The binder, a nanobody, covered a surface of the chaperone modulatory protein CbpM made up of an N-terminal loop, the helix after it and part of a later helix. Every structure and binding effect described here was computed, and none was measured.

Target sequence: MTEHYFKLSLTDICVAVRLPEAVFVELVQHDIVRPLGAEPAQWVFDTSMLAIAQRAARLHRDLELDWAAVAIVEKLIEQREQLQSENQLLRQQLDRFLDESRNF

Starting nanobody: QVQLQESGGGLVQAGGSLRLSCAASGNISRIVILGWYRQAPGKEREFVAAISISGRIEYADSVKGRFTISRDNAKNTVYLQMNSLKPEDTAVYYCASIFDKYWGQGTQVTVSS

Computed backbone of the complex, before any changes:
Amino acid sequence: MTEHYFKLSLTDICVAVRLPEAVFVELVQHDIVRPLGAEPAQWVFDTSMLAIAQRAARLHRDLELDWAAVAIVEKLIEQREQLQSENQLLRQQLDRFLDESRNF
Amino acid sequence: QVQLQESGGGLVQAGGSLRLSCAASGNISRIVILGWYRQAPGKEREFVAAISISGRIEYADSVKGRFTISRDNAKNTVYLQMNSLKPEDTAVYYCASIFDKYWGQGTQVTVSS
């Protein structure tokens, strides 16, 4: 609960993911994370962006992917999660409909 | 691999002040947010205050204006200045590393009326 929506600066998130600030700017440039604010000194990140940045850093380090490739992977993960959520919702709606038809 | 050591608790009269300290040691390079939680007898542990390595601060509504959190990055130590203490502030206060979920052993604060 308490870590929920804690607002992080560029310095904070870079310490958390163990990346130099210059490297982290590349994550923003590739749309891996999208902070609020016009300039790096004004950027504000939240805990969801921290989680994405941590995964991105692991992909870069462990799979030796450049940031462009990491961005593609992160986009695919987001799309898969969205589709899974929609599939779950649709299945629940279908099951409810099928249960109602079985009452005949 | 992170150790958090609290100090500064004790018994104080209502309206009084205490200052808690929390020293972090070990593999502290991952520690970005340090804070304080408290737990009164029979209650859930609740958030009190937190501060990031860059100086961003959050307080629980119940302590705003009375408590001040600060951080000395060179000493890896976080402080909680507690003013205008109330009996309702009586609890065990825990230092915590918020995202990494490291906890101190706790220090008792007792506010008598």

Numbering runs sequentially along each chain, not by an antibody scheme. Initially, the binder's CDR2 lay along target F6 to D12, CDR1 reached F6, L8 and D12 to R18, and CDR3 met E3, T47 and L50. All substitutions were in the binder. Each mutant was built from and compared with the reference, the best design up to that point.

## R56I

With R56I, the binder was expected to bind more tightly. In CDR2, the arginine had lain along target F6 to S9 and hydrogen-bonded to the K7 backbone. Isoleucine gave up that bond and F6 but kept K7, L8 and S9. Target F6 also exchanged binder S52 and E58 for F47 and I98, and these more hydrophobic neighbors may explain the gain. This mutant became the reference.

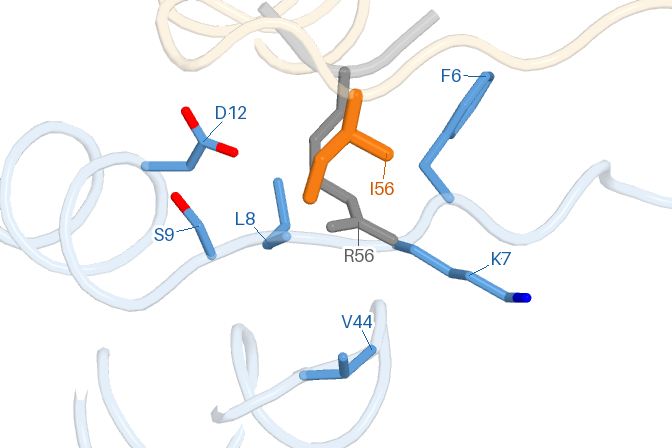
R56I beside target F6 to S9 and D12, with the old side chain gray, the new one orange and target residues blue. In every panel, a dashed line is a polar contact in that particular model; the text counts only contacts that most of the models share.

## I33L and S52D

The predicted effect of I33L with S52D was strongly negative, and the mutant could not be placed reliably on the target. I33 in CDR1 had touched target F6 and L8, while S52 in CDR2 had hydrogen-bonded to target D12. Putting one carboxylate against another was the likelier problem, though the substitutions were not separated.

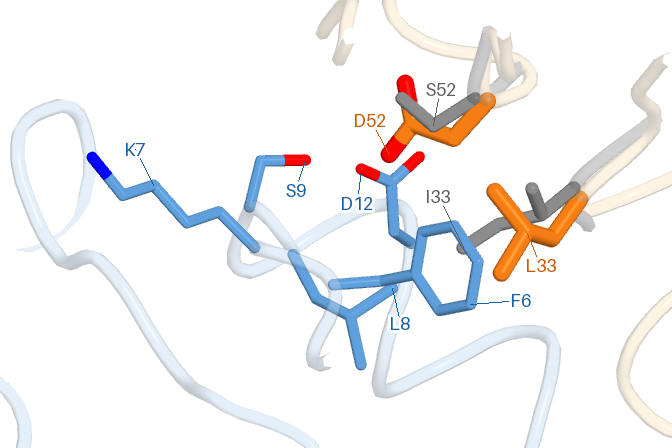
I33L and S52D laid onto the reference pose, near target F6, L8 and D12.

## I53A and E58D

Under I53A and E58D, both in CDR2, modelled binding was worse. I53 had rested against target D12, which alanine hardly reached. E58 had only skimmed target H4 to K7, whereas aspartate hydrogen-bonded to H4. The new bond may have been too little to repay the lost packing.

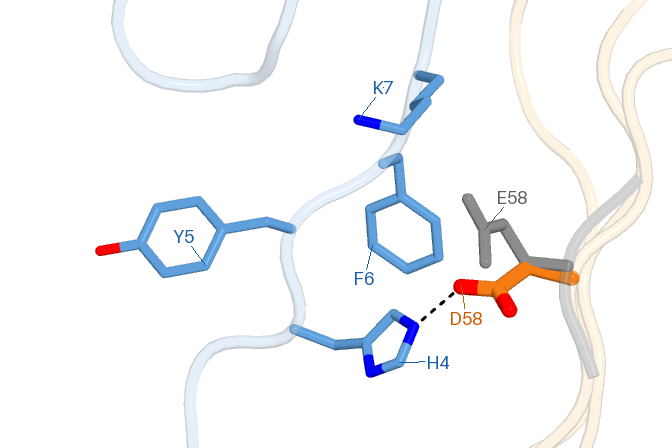
E58D beside target H4, Y5, F6 and K7.

## I33V and I56N

There was reason to expect that I33V with I56N left binding about the same. Valine kept target F6 but lost L8. Asparagine traded the isoleucine's packing along target K7 to S9 for F6 contact and a hydrogen bond to the K7 backbone, much as the original arginine had made. Gains and losses may have cancelled, and the reference was retained.

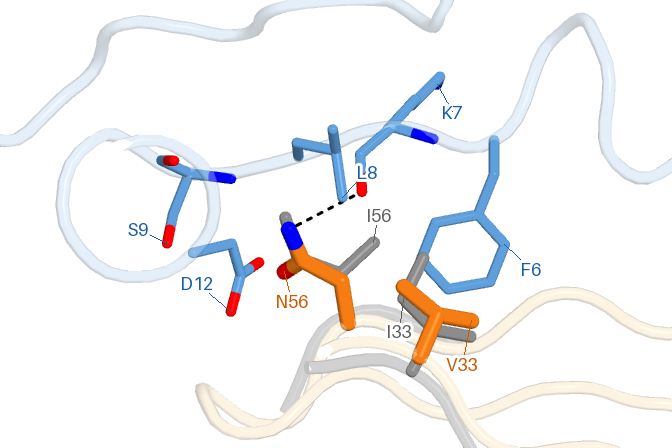
I56N and I33V with target F6 to S9 and D12.

## S29T and I33L

Under S29T and I33L, the interface was predicted to become stronger. Threonine in CDR1 only grazed target V15, as serine had, and leucine kept target F6 while losing L8. Those contacts did not explain the gain, but binder R30 also moved away from target R18, possibly easing repulsion between the positive charges. Both substitutions entered the reference. Leucine's acceptability here made S52D the stronger suspect in the earlier pairing.

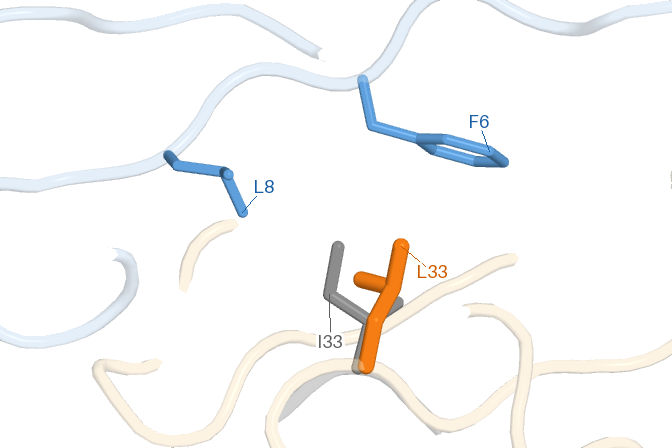
I33L next to target F6 and L8.

## L33H and F99I

The L33H/F99I mutant's predicted engagement with the target faded sharply. Histidine still touched target F6, but offered it a more polar partner. In CDR3, F99 had contacted target L8 and L50, while isoleucine met F6 and L50. Binder R30 also returned to target R18. Either substitution could have spoiled the hydrophobic fit.

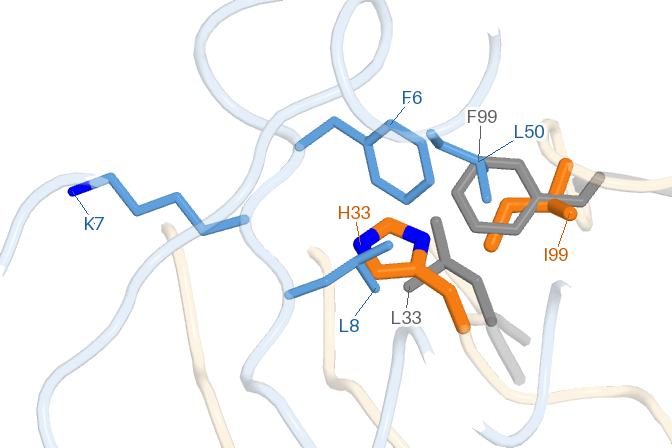
F99I and L33H with target F6, K7, L8 and L50.

## S52L

With S52L, the binder was expected to bind far less tightly. Leucine pressed against target D12 but could not replace the serine's hydrogen bond. Nearby, binder S54 lost its bond to target S9, I56 lost target K7 and L8, and R30 again approached target R18. This lone substitution suggested that position 52 needed a small hydrogen-bond donor, with extra bulk disturbing the neighboring CDR2 contacts.

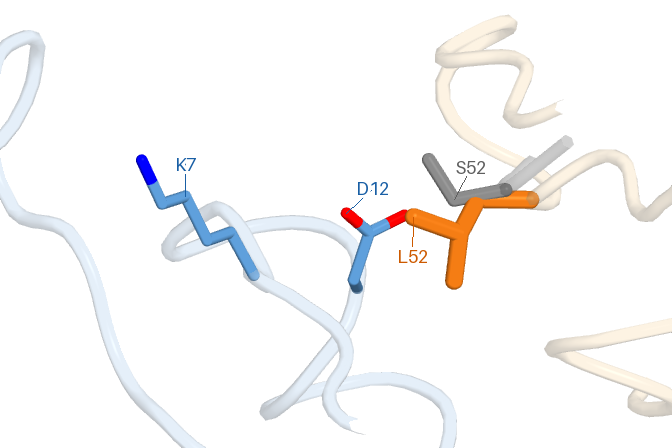
S52L beside target K7 and D12.

## L33V and I98F

The computed effect of L33V with I98F was negative. Valine maintained contact with target F6, but phenylalanine in CDR3 lost the isoleucine's hold on that ring and found no lasting partner. Binder E58 gained F6 and W103 reached target M1, evidently without compensating. Valine had been tolerated in an earlier pairing, which pointed tentatively to I98F.

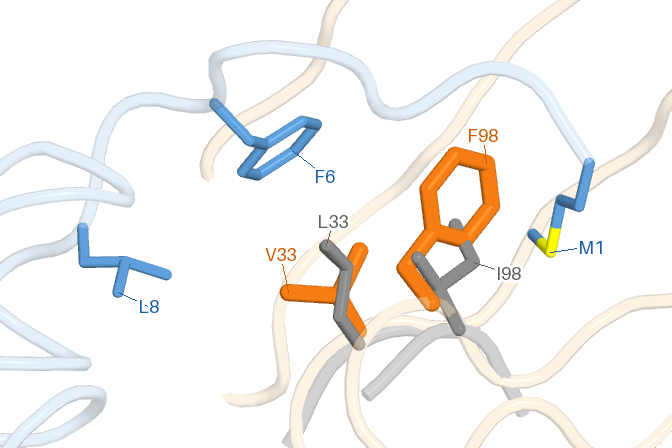
L33V and I98F with target M1, F6 and L8.

## S54D and I98E

Under S54D and I98E, predicted binding was much worse. S54 in CDR2 had hydrogen-bonded to target S9 and D12. Aspartate kept the S9 bond and a backbone-mediated bond to D12, but replaced the other D12 bond with a close approach of like charges. Glutamate at 98 lost target F6. Both changes were plausible liabilities.

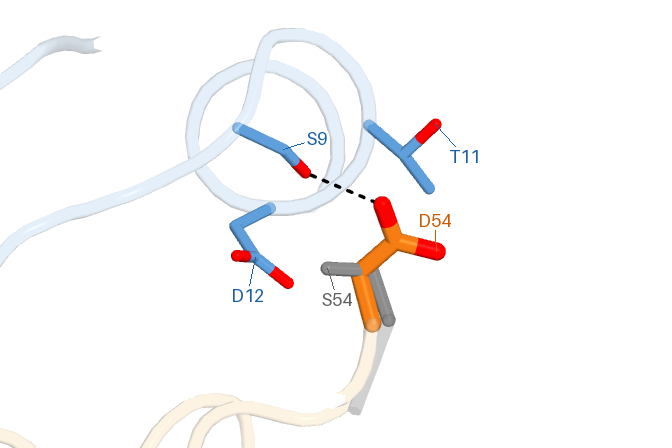
S54D beside target S9, T11 and D12.

## S52R and I98R

There was reason to expect that S52R with I98R made binding far weaker, and no dependable binding arrangement emerged. Arginine might seem a natural partner for target D12, but it was probably too long for the space serine had filled. The other arginine replaced a hydrophobic neighbor of target F6 with a charge, so responsibility remained unresolved.

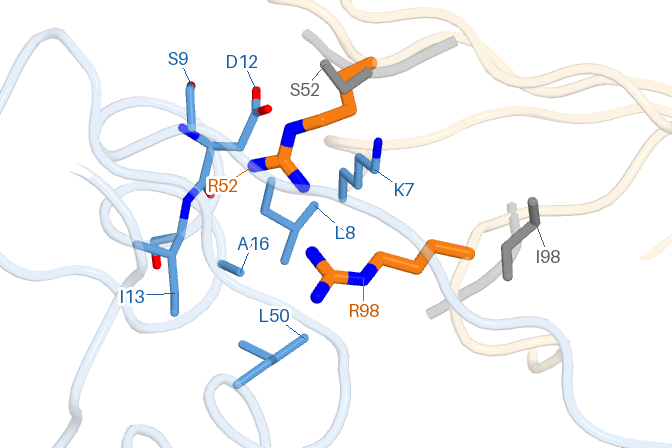
I98R and S52R laid onto the reference pose, with target L8, D12, A16 and L50 among the residues drawn.

## S54M and I56S

Under S54M and I56S, the modelled interface became much weaker. Methionine lay against target T11 and D12 and kept the backbone-mediated bond, but lost the serine's side-chain bonds to S9 and D12. Serine at 56 gave up the packing along target K7 to S9. The pair thus thinned both the polar and nonpolar contacts of CDR2, which probably accounted for the drop.

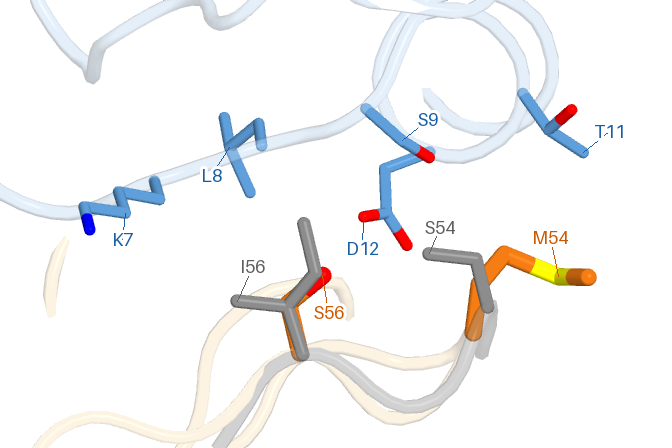
S54M and I56S along target K7, L8, S9, T11 and D12.

## R30G and K101G

The R30G/K101G mutant's engagement with the target likely remained steady. R30 in CDR1 had only brushed target V15, and glycine stayed similarly peripheral, though binder T29 gained a backbone hydrogen bond with target R18. Position 101 in CDR3 had no persistent contact either way. Both side chains appeared dispensable, but the reference stayed unchanged.

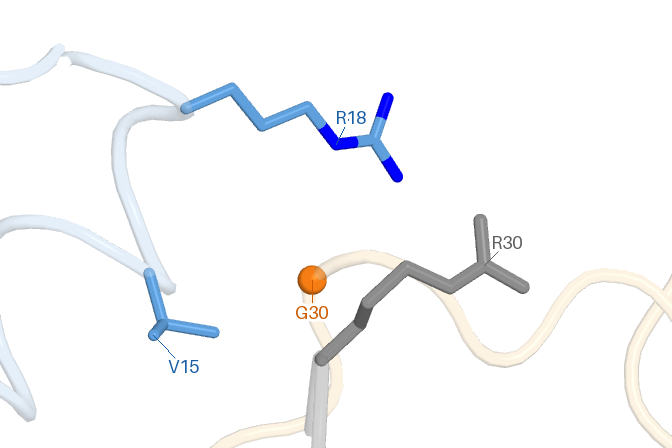
R30G near target V15 and R18, with the old binder laid onto the new pose.

## V32Q and A50S

With V32Q and A50S, the binder was expected to bind much less tightly. V32 in CDR1 had sat against target D12, V15 and A16. Glutamine added a hydrogen bond to D12 but lost A16, while serine in CDR2 touched target F6 as alanine had. Both put polar groups against nonpolar surface, a cost the new bond apparently could not cover.

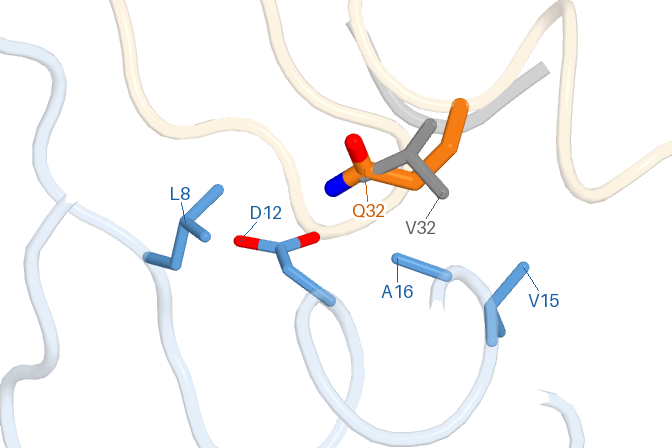
V32Q with target L8, D12, V15 and A16.

## T29I and I53W

The predicted effect of T29I with I53W was positive, and the binder shifted on the target. Where threonine had scarcely reached target V15, isoleucine nestled against A16, L50 and Q54. Tryptophan exchanged the isoleucine's packing at target D12 for V15 contact and a backbone-mediated bond to D12. Binder I28 gained target V15, A16 and R18, although V32 lost V15 and F99 lost L8. Broader hydrophobic coverage of the helices probably helped, but neither substitution could be credited alone. This mutant became the reference.

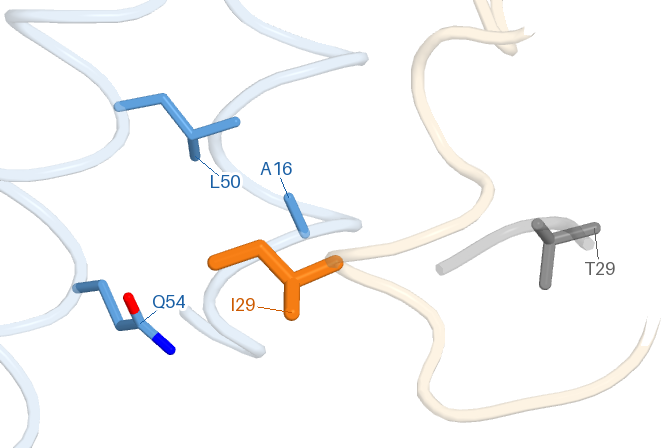
T29I beside target A16, L50 and Q54, with the old binder laid onto the new pose.

## F99G

Under F99G, computed binding was worse. The phenylalanine had covered target L50 and A51, whereas glycine made no sustained contact, and binder I28 also lost target R18. This single substitution indicated that hydrophobic bulk against the later helix was useful.

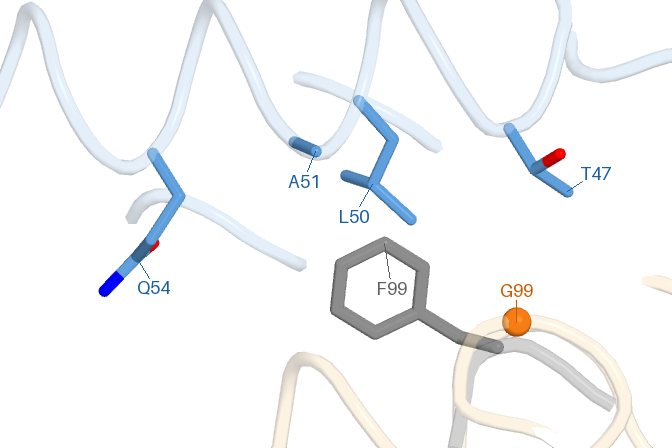
F99G facing target T47, L50, A51 and Q54.

## I29D and S52P

There was reason to expect that I29D with S52P made binding far weaker, and the complex could not be modelled with confidence. Aspartate put a charge where isoleucine had met target A16, L50 and Q54. Proline removed the hydroxyl that bonded to target D12 and may have distorted CDR2. Either could have been enough.

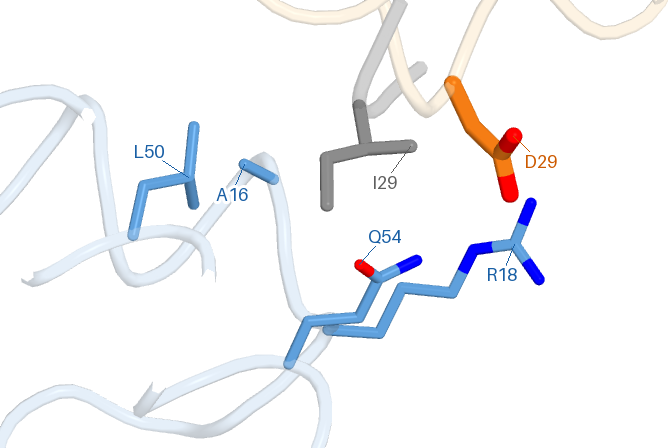
I29D laid onto the reference pose, near target A16, R18, L50 and Q54.

## What the predictions favored

The best design carried S29I, I33L, I53W and R56I. It had a confidently modelled interface and was predicted to bind far better than the starting nanobody.

Its sequence: QVQLQESGGGLVQAGGSLRLSCAASGNIIRIVLLGWYRQAPGKEREFVAAISWSGIIEYADSVKGRFTISRDNAKNTVYLQMNSLKPEDTAVYYCASIFDKYWGQGTQVTVSS

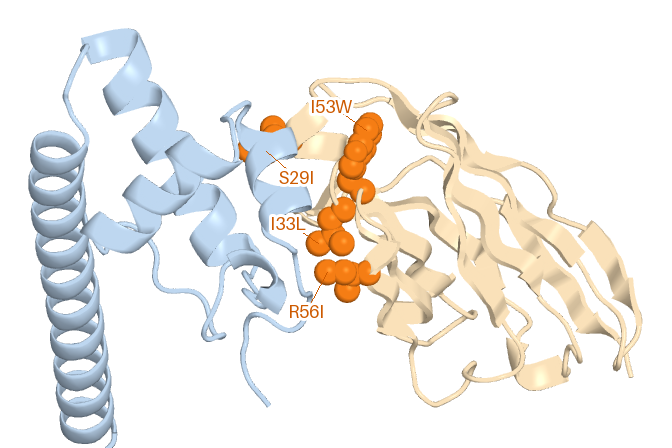
The whole final complex, with the target pale blue, the binder pale orange and side chains that differ from the start as orange spheres.

The predictions favored small hydroxyl side chains at binder positions 52 and 54, with S52 bonding to target D12 and S54 to both S9 and D12. Every mutant that replaced either serine fared far worse, although only S52L was tried alone.

Around this polar center, they favored hydrophobic side chains. Binder L33, F47, A50 and I98 surrounded target F6, and I56 followed K7 to S9. Binder I28, I29, V32 and W53 together covered target V15 and A16, while I29 and F99 reached L50 on the later helix. The long basic side chains at binder 30 and 101 seemed unnecessary.

The changes to avoid were bulk, charge or proline at 52, an acid or methionine at 54, and removal of the side chain at 99. Evidence from paired substitutions also argued against losing isoleucine at 98 and against adding polarity beside target F6 or A16. An extra hydrogen bond did not reliably make up for lost packing.